The starting design was a 122-residue nanobody that sat against the energy transducer TonB from Sphingomonas, touching it with all three complementarity-determining regions (CDRs). All structures and binding outcomes described here came from computational prediction, and none was measured experimentally.

TonB sequence (possibly a single domain): PAPPAPPAPPAPPAPPTVSKAAGLRGNPGQYFGPDAYPPSAQREGAEGRVSAKLSIGTDGRVTDCSILSSSGNRALDDATCRISKARVRFTPAQDAAGNPIASSYTLNIRWQLPQE

Starting nanobody sequence: QVQLVESGGGLVQAGGSLRLSCAASGLINPPVLMGWFRQAPGKEREFVAAIYYAGNAEYADSVKGRFTISRDNSKNTQYLQMNSLKPEDTAVYYCAAATEITVGGPPEFDYWGQGTQVTVSS

Predicted structure:
């Protein structure tokens, strides 16, 4: 006789109710300063917009980054995620009781070459 | 759909005060930057004040010390407290919001309100 099938995994818990969305802490210049522009993209004259989905932990740090909409330039896309994971900090999302909760955030970056 | 709705404009005597409000709706995330611009007839639109999510504020030199910008992140609403008003402050005031960070170039506001008239009589 065939062995019994393993039991189904338990249903995932319901996500917490978000009362306050995560918000970017600090100023953009703290994270995306003058040296943020990748040199290869600068040499190519590349510009563009990136939309990235960030996973934000309860401590306000970025735990994951995926590109939702590419700039058309891999270096700009990679820099968006690299800087987000390394440097960007958030006030975390909160539930109705004010407890910090994990959440996602859509980060939109416009890469525009510096004017001389 | 994203909407920015201004309120609080009107007619006021020189030396008086007004408080402008702007509520943003329809956004997935709170704006990274909110601000006010103004345009007097026959003049170019000029920057007045802006405030980041964390509360850091920037002001045009012409309004420093007289205007205060603030925001309530739980309501995606910003406020402009305008004190010691002068006739030169007469303009249509536009609420603006930026949902993207600009790197390399100057910041760009991607959502705008319809404007509210502020008239300061001498």
């Amino acid at each position: 006789p065939a062995p019994p099938a393993p039991p189904a995994p338990p249903a995932p818990p319901a996500p917490p109710t978000v009362s306050k969305a995560a918000g970017l802490r600090g100023n953009p210049g703290q994270y995306f300063g003058p040296d943020a522009y990748p040199p290869s993209a600068q040499r190519e004259g590349a510009e563009g917009r990136v939309s990235a989905k960030l996973s934000i932990g309860t401590d306000g740090r970025v735990t994951d980054c995926s590109i939702l909409s590419s700039s058309g330039n891999r270096a700009l896309d990679d820099a968006t995620c690299r800087i987000s994971k390394a440097r960007v900090r958030f006030t975390p999302a909160q539930d109705a009781a004010g407890n910090p909760i994990a959440s996602s955030y859509t980060l939109n970056i416009r890469w525009q070459l510096p004017q001389e | 759909q994203v909407q920015l709705v201004e309120s609080g404009g009107g007619l006021v005597q020189a030396g008086g005060s007004l408080r402008l409000s702007c509520a943003a709706s329809g956004l997935i995330n709170p704006p990274v930057l909110m601000g006010w611009f103004r345009q007097a007839p026959g003049k170019e639109r000029e920057f007045v004040a802006a405030i980041y999510y964390a509360g850091n504020a920037e002001y045009a030199d012409s309004v420093k010390g007289r205007f205060t910008i603030s925001r309530d992140n739980s309501k995606n609403t910003q406020y402009l407290q305008m004190n010691s008003l002068k006739p030169e402050d007469t303009a249509v005031y536009y609420c603006a919001a930026a949902t993207e960070i600009t790197v390399g170039g100057p910041p760009e506001f991607d959502y705008w309100g319809q404007g509210t008239q502020v008239t300061v009589s001498s």

Residues were numbered sequentially along each chain, not by an antibody scheme, and all mutations were in the nanobody. CDR3 ran along a TonB strand, with I101 and V103 making backbone hydrogen bonds to TonB N108, R110 and Q112 and laying their side chains on a hydrophobic patch that included TonB L24, F32, I109 and W111. The nanobody's E100 and E108 formed salt bridges with TonB R49, and E108 also paired with TonB R110. CDR1 met TonB A21, L24, Y105 and T106, while CDR2 lay along TonB G23 to P28. Each mutant was built from, and compared with, the best design up to that point, called the working design.

The A98G/E108R mutant was predicted to leave binding about the same. Position 98 in CDR3 made no steady contact in either form. The arginine at 108 gave up both salt bridges and placed a like charge near TonB R110, though it still packed against that residue. This tolerance suggested that the salt bridges contributed little. The starting sequence remained the working design.

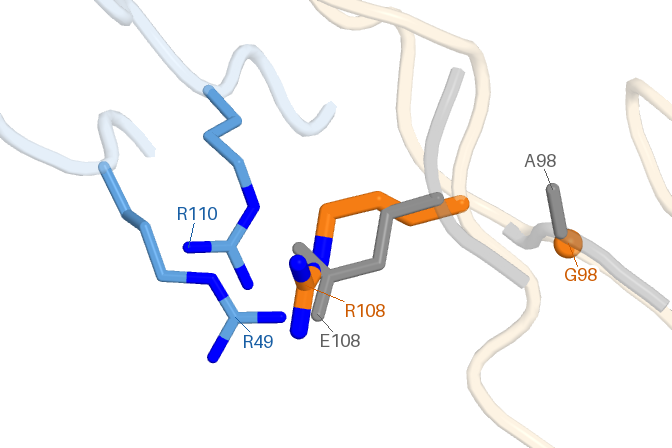
The A98G/E108R mutant near TonB R49 and R110, with old side chains in gray, new ones in orange and target residues in blue. Here and below, any dashes link polar atoms that lie close in one sampled model; some don't hold up in repeat predictions, and the text doesn't count them.

T99P, in CDR3, was predicted to diminish binding and was set aside. Threonine and proline both only grazed TonB N108, so contacts did not explain the result. Proline restricts the backbone and may have strained the approach to the TonB strand.

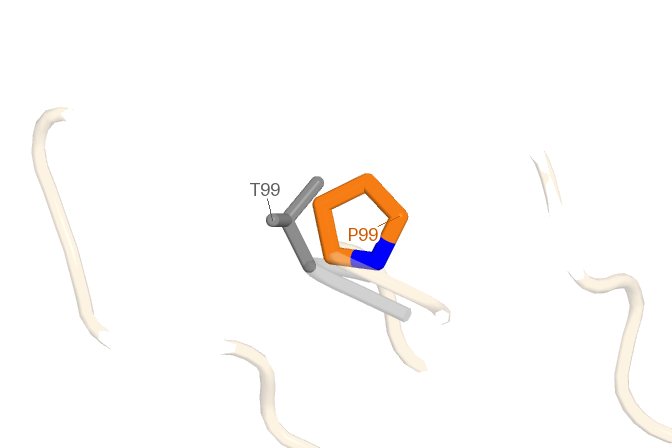
The T99P mutation, with no TonB residue close enough to be drawn.

The I101F/V103L mutant was expected to be a much weaker binder and was rejected. Both CDR3 residues kept their backbone hydrogen bonds, but F101 exchanged TonB F32 for L107, and L103 added a contact with TonB I109. The nanobody's G105 lost its backbone bond to TonB Q112. The larger pair may have crowded the hydrophobic patch, although neither mutation could be blamed individually.

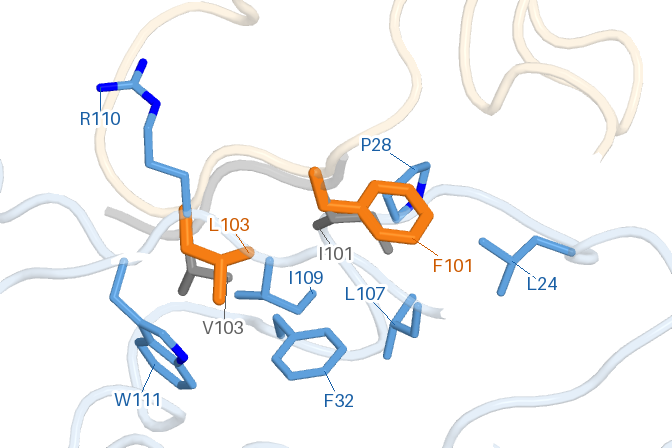
I101F/V103L among TonB L24, P28, F32, L107, I109 and W111.

Combining Y53R in CDR2 with G104L in CDR3 was expected to reduce affinity, and the pair was dropped. Tyrosine had packed on TonB G23, whereas arginine merely brushed G23 and L24. Leucine reached TonB P34, Y37 and P114, where glycine had made little contact. That added packing evidently did not offset the cost, which could have come from losing either the aromatic ring or the flexible glycine.

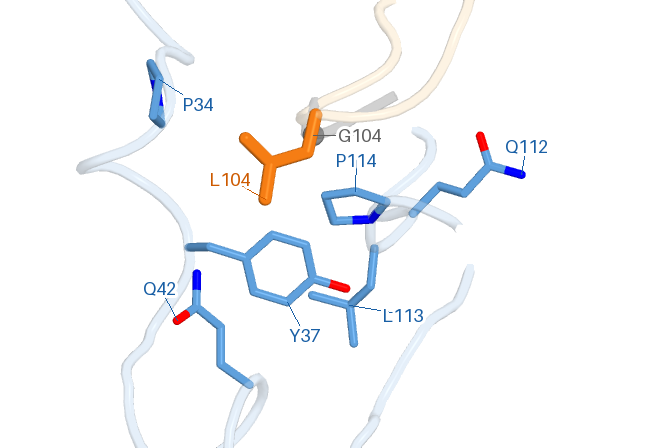
G104L beside TonB P34, Y37, Q112 and P114.

N56T/I101L left the predicted affinity essentially unchanged and was not adopted. Position 56 in CDR2 stayed at the fringe of TonB N27. L101 kept the backbone bonds and the packing on TonB L24, P28 and I109, but lost TonB F32. An aliphatic side chain of the same size thus seemed acceptable, even without that contact.

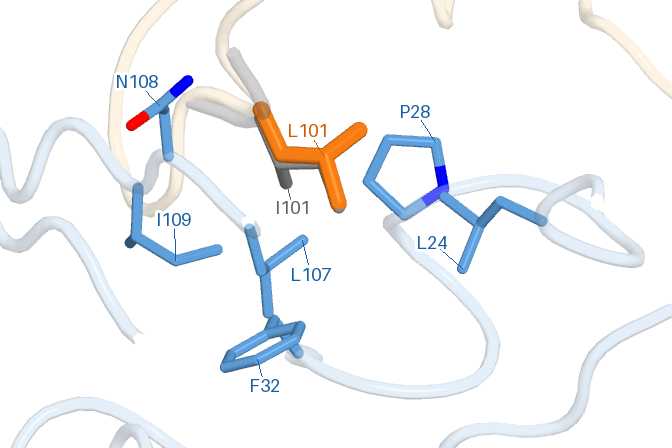
I101L with TonB L24, P28, F32 and I109.

The Y53R/G105S mutant was predicted to diminish binding sharply and was discarded. R53 again lacked the packing on TonB G23, and the nanobody's N29 lost its hydrogen bond to TonB T106. In CDR3, S105 kept the backbone pairing with TonB Q112 and added further hydrogen bonds to it, to no net benefit. Y53R was common to two unfavorable mutants, but each had also replaced a glycine.

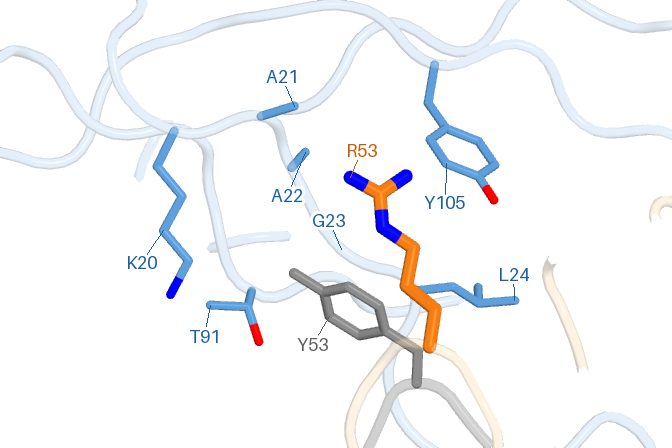
Y53R near TonB A21, G23, L24 and Y105.

E100Q was expected to be neither a stronger nor a weaker binder, so the working design stood. The CDR3 salt bridge with TonB R49 became a hydrogen bond, and packing continued on TonB N108 but not R110. The negative charge appeared dispensable.

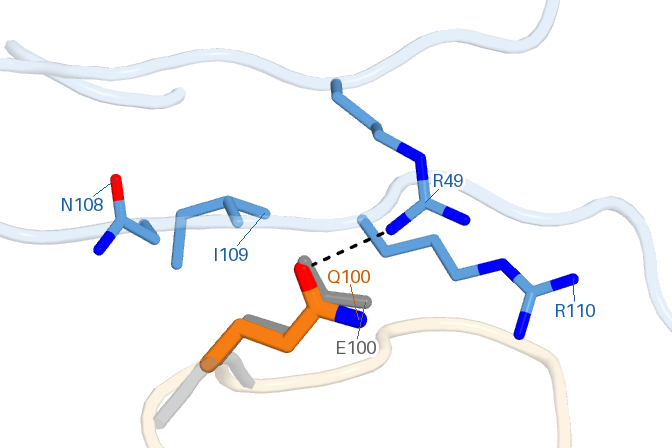
E100Q beside TonB R49, N108 and R110.

For A54Y in CDR2, predicted binding also held level. Alanine had packed on TonB R25, while tyrosine packed on TonB G23 and T91 and made a backbone bond with TonB L24. The site apparently had room for a ring without rewarding it, and alanine was retained.

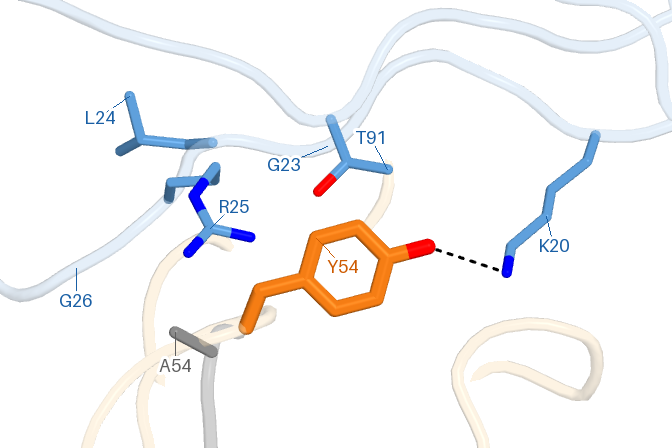
A54Y among TonB G23, L24, R25 and T91.

The N29S/Y52V mutant was predicted to boost binding and became the working design. In CDR1, serine preserved asparagine's packing on TonB Y105 and its hydrogen bond to the TonB T106 backbone. In CDR2, valine largely surrendered tyrosine's packing on TonB N27 and P28. Meanwhile, the nanobody's P30 gained packing and a backbone hydrogen bond with TonB Y105, and its V32 reached TonB P28. The smaller side chains may have let CDR1 settle closer, though their effects were not separated.

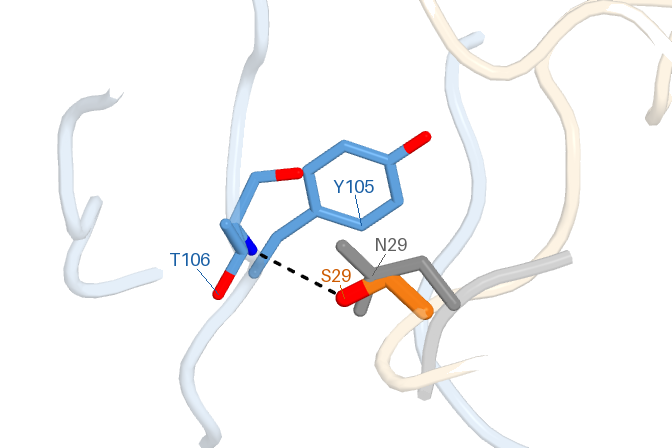
N29S against TonB Y105 and T106.

I28T, in CDR1, was expected to reduce affinity and was not kept. Isoleucine had only skimmed TonB T106, and threonine made no steady contact. However, neighboring S29 lost its hold on TonB Y105 and T106, and P30 no longer packed on TonB Y105. The isoleucine may therefore have helped to shape the loop.

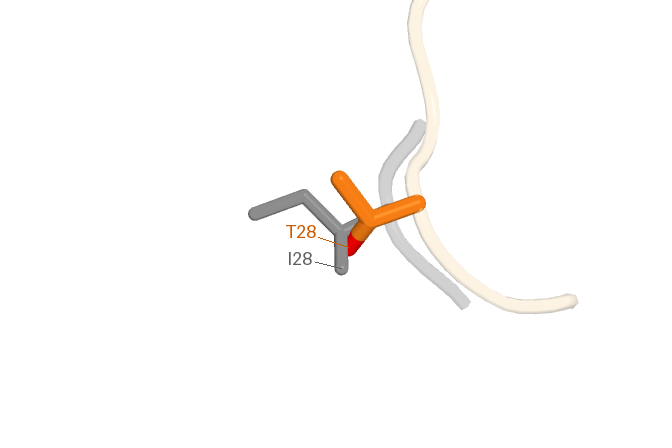
I28T, with the old binder laid onto the new pose and no TonB residue close enough to be drawn.

Introduced into the current working design, T99P was predicted to diminish binding greatly and was again rejected. Here T99 had made a backbone hydrogen bond to TonB N108, which proline lost, and several CDR1 contacts disappeared too. Backbone restriction could account for both proline results, with the lost bond perhaps adding to the penalty here.

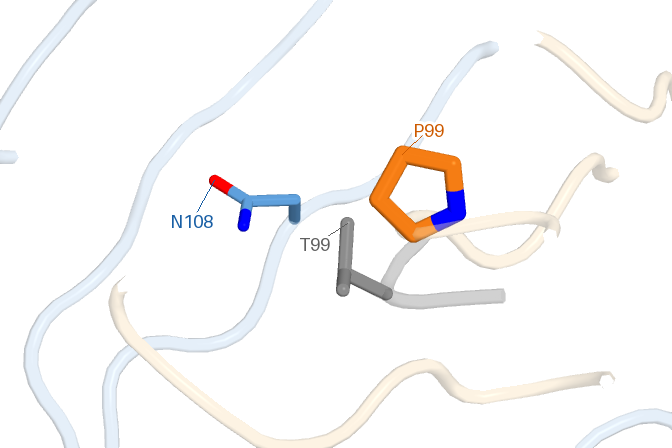
T99P next to TonB N108.

S29H/P106T was expected to be a weaker binder and was passed over. Histidine lost serine's packing on TonB Y105 and its bond to TonB T106, and the adjacent P30 lost its contacts with TonB A21 and Y105. Position 106 in CDR3 was peripheral with either residue. Poor accommodation of the histidine ring was the likelier cause, although it was not tested alone.

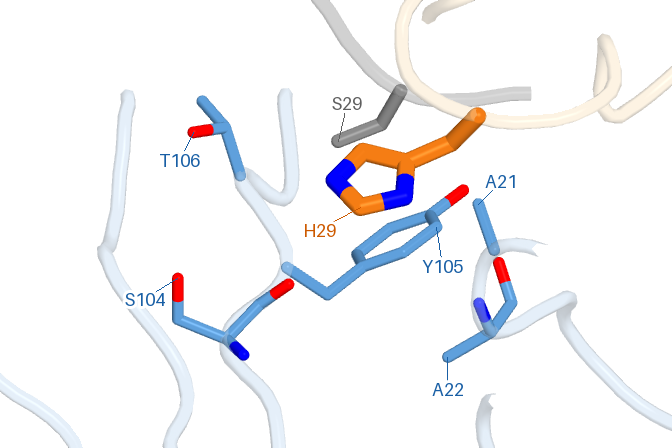
S29H near TonB A21, Y105 and T106.

Replacing the CDR1 proline, in P30L, was expected to reduce affinity, so proline stayed. It had packed on TonB A21 and Y105 and made a backbone bond to the latter, whereas leucine had no steady contact. S29 also disengaged from TonB. Hydrophobicity alone seemed a poor substitute for the compact, rigid ring.

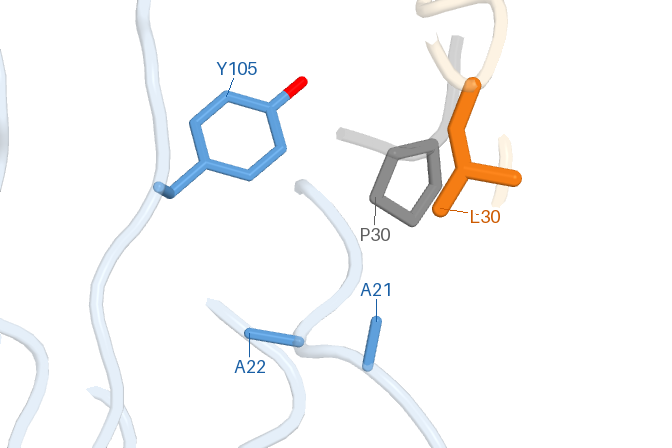
P30L near TonB A21, A22 and Y105.

T102V, in CDR3, was predicted to boost binding and was carried forward. Threonine had hydrogen-bonded to TonB R110 in the starting design, but in the working design it only packed on TonB Q112. Valine packed on both, and the nanobody's P30 and V52 gained contacts with TonB A22 and G26, respectively. Exchanging a hydroxyl for a methyl probably suited the nonpolar stems of the two long TonB side chains, while keeping a branched shape that favors strands.

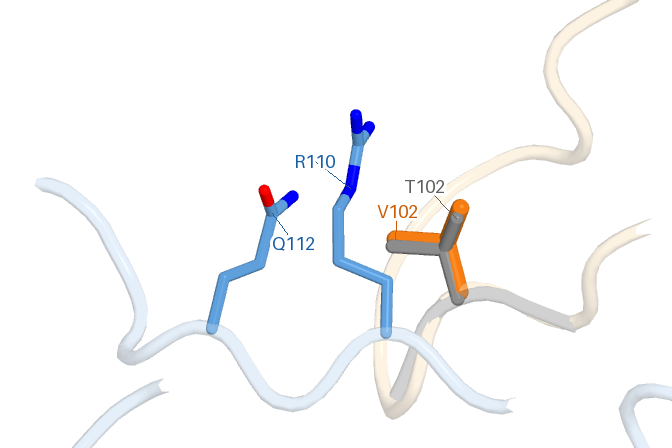
T102V with TonB R110 and Q112.

The single mutant Y53E was expected to be a far weaker binder and was discarded. By this stage the tyrosine hydrogen-bonded to the TonB A21 backbone and packed on TonB A22, G23 and T91. Glutamate kept only G23 of these, shifting toward TonB L24 and Y105, and S29 and P30 of CDR1 lost contacts. Together with the arginine mutants, this suggested that the loop surface suited a flat aromatic ring better than a flexible charged chain.

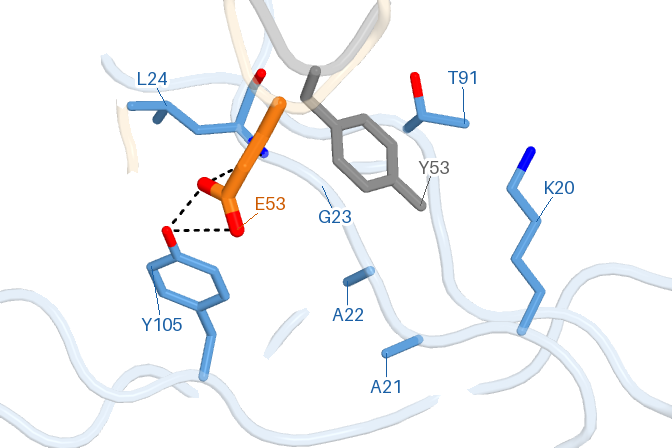
Y53E among TonB A21, G23, L24, T91 and Y105.

A54D was expected to enhance affinity, and it joined the working design. Alanine now barely reached TonB T91, whereas aspartate packed on TonB R25 and hydrogen-bonded to the TonB G26 backbone. The nanobody's I101 also gained TonB L107. A short hydrogen-bond acceptor seemed to suit the exposed loop backbone, and the nearby arginine may have favored its charge, although no salt bridge was seen.

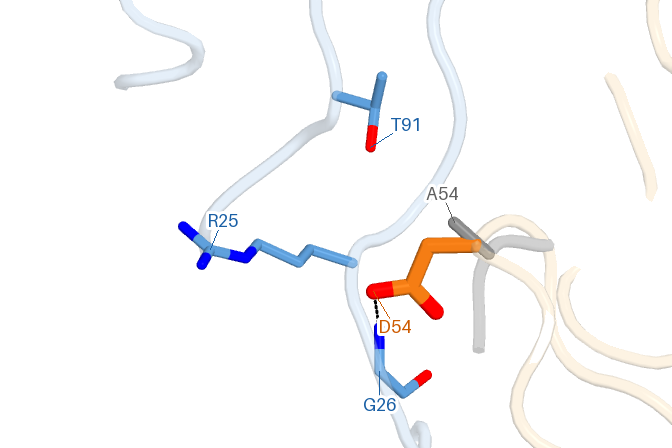
A54D beside TonB R25, G26 and T91.

With Y53Q/D54F, binding was predicted to diminish substantially, and the pair was not retained. Glutamine traded the tyrosine's contacts for hydrogen bonds with TonB L24 and Y105. Phenylalanine packed broadly on TonB G23 to R25 and T91 and made backbone bonds with TonB L24 and G26, yet S29 and P30 of CDR1 again lost contacts. The resemblance to Y53E pointed to the missing tyrosine, though removing the aspartate may have contributed.

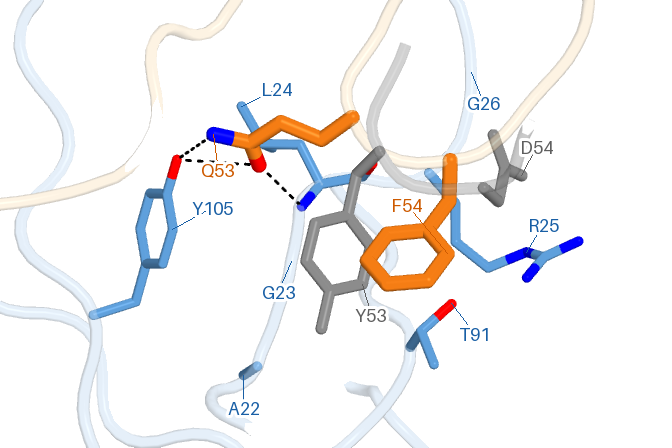
Y53Q/D54F along TonB G23 to G26, T91 and Y105.

The P30N mutant was expected to be a weaker binder and was set aside. Asparagine kept the backbone bond to TonB Y105 and added a hydrogen bond to the TonB A22 backbone, but lost proline's packing on TonB A21, A22 and Y105. As with leucine, the ring's close fit appeared hard to replace.

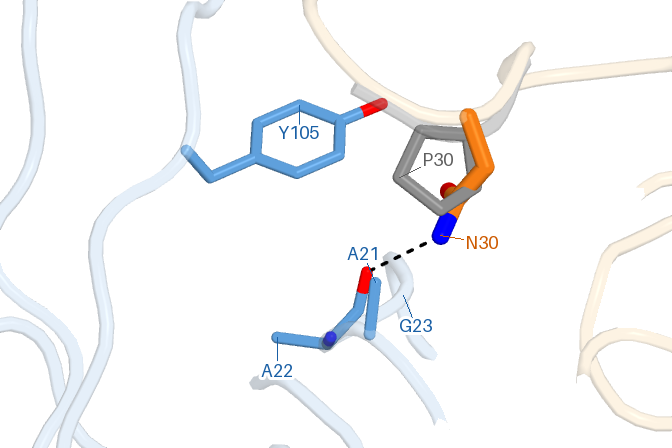
P30N near TonB A21, A22 and Y105.

E100L was predicted to have little effect on binding, and glutamate was kept. Leucine replaced the salt bridge with packing on TonB R49, held the contacts with TonB N108 and R110, and added TonB I109. Elsewhere, gains and losses were mixed. Like E100Q, it implied that this position did not need a charge.

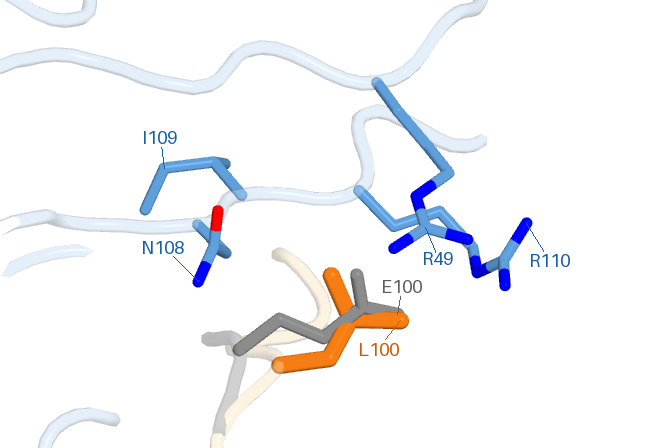
E100L among TonB R49, N108, I109 and R110.

The best design overall carried N29S/Y52V/A54D/T102V. It was expected to be a much stronger binder than the starting design, and its interface was predicted with confidence.

Final nanobody sequence: QVQLVESGGGLVQAGGSLRLSCAASGLISPPVLMGWFRQAPGKEREFVAAIVYDGNAEYADSVKGRFTISRDNSKNTQYLQMNSLKPEDTAVYYCAAATEIVVGGPPEFDYWGQGTQVTVSS

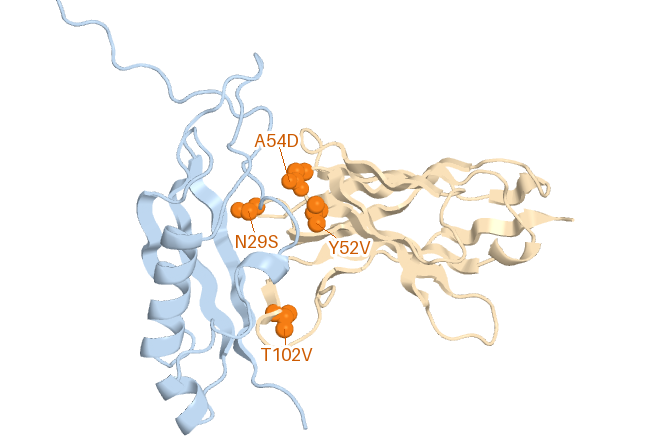
The final complex, with TonB in pale blue, the nanobody in pale orange and side chains that differ from the start as orange spheres.

Taken together, the predictions favored a CDR3 paired backbone to backbone with the TonB N108 to Q112 strand, with modest aliphatic side chains at nanobody positions 101 and 103 on the hydrophobic patch and valine at 102. In CDR1, they favored isoleucine at 28 and proline at 30, with serine at 29 bonding to TonB T106. In CDR2, they favored tyrosine at 53 against TonB A21 to G23 and aspartate at 54 beside TonB R25 and G26; valine at 52 was supported only jointly with serine at 29. Acidic residues at nanobody positions 100 and 108 appeared optional. The predictions argued against proline at 99, enlarging 101 and 103 together, and replacing Y53 or P30, and less certainly against histidine at 29 or replacing the glycines at 104 and 105. Added contacts did not reliably improve predicted binding, especially when CDR1 lost its hold on TonB Y105 and T106.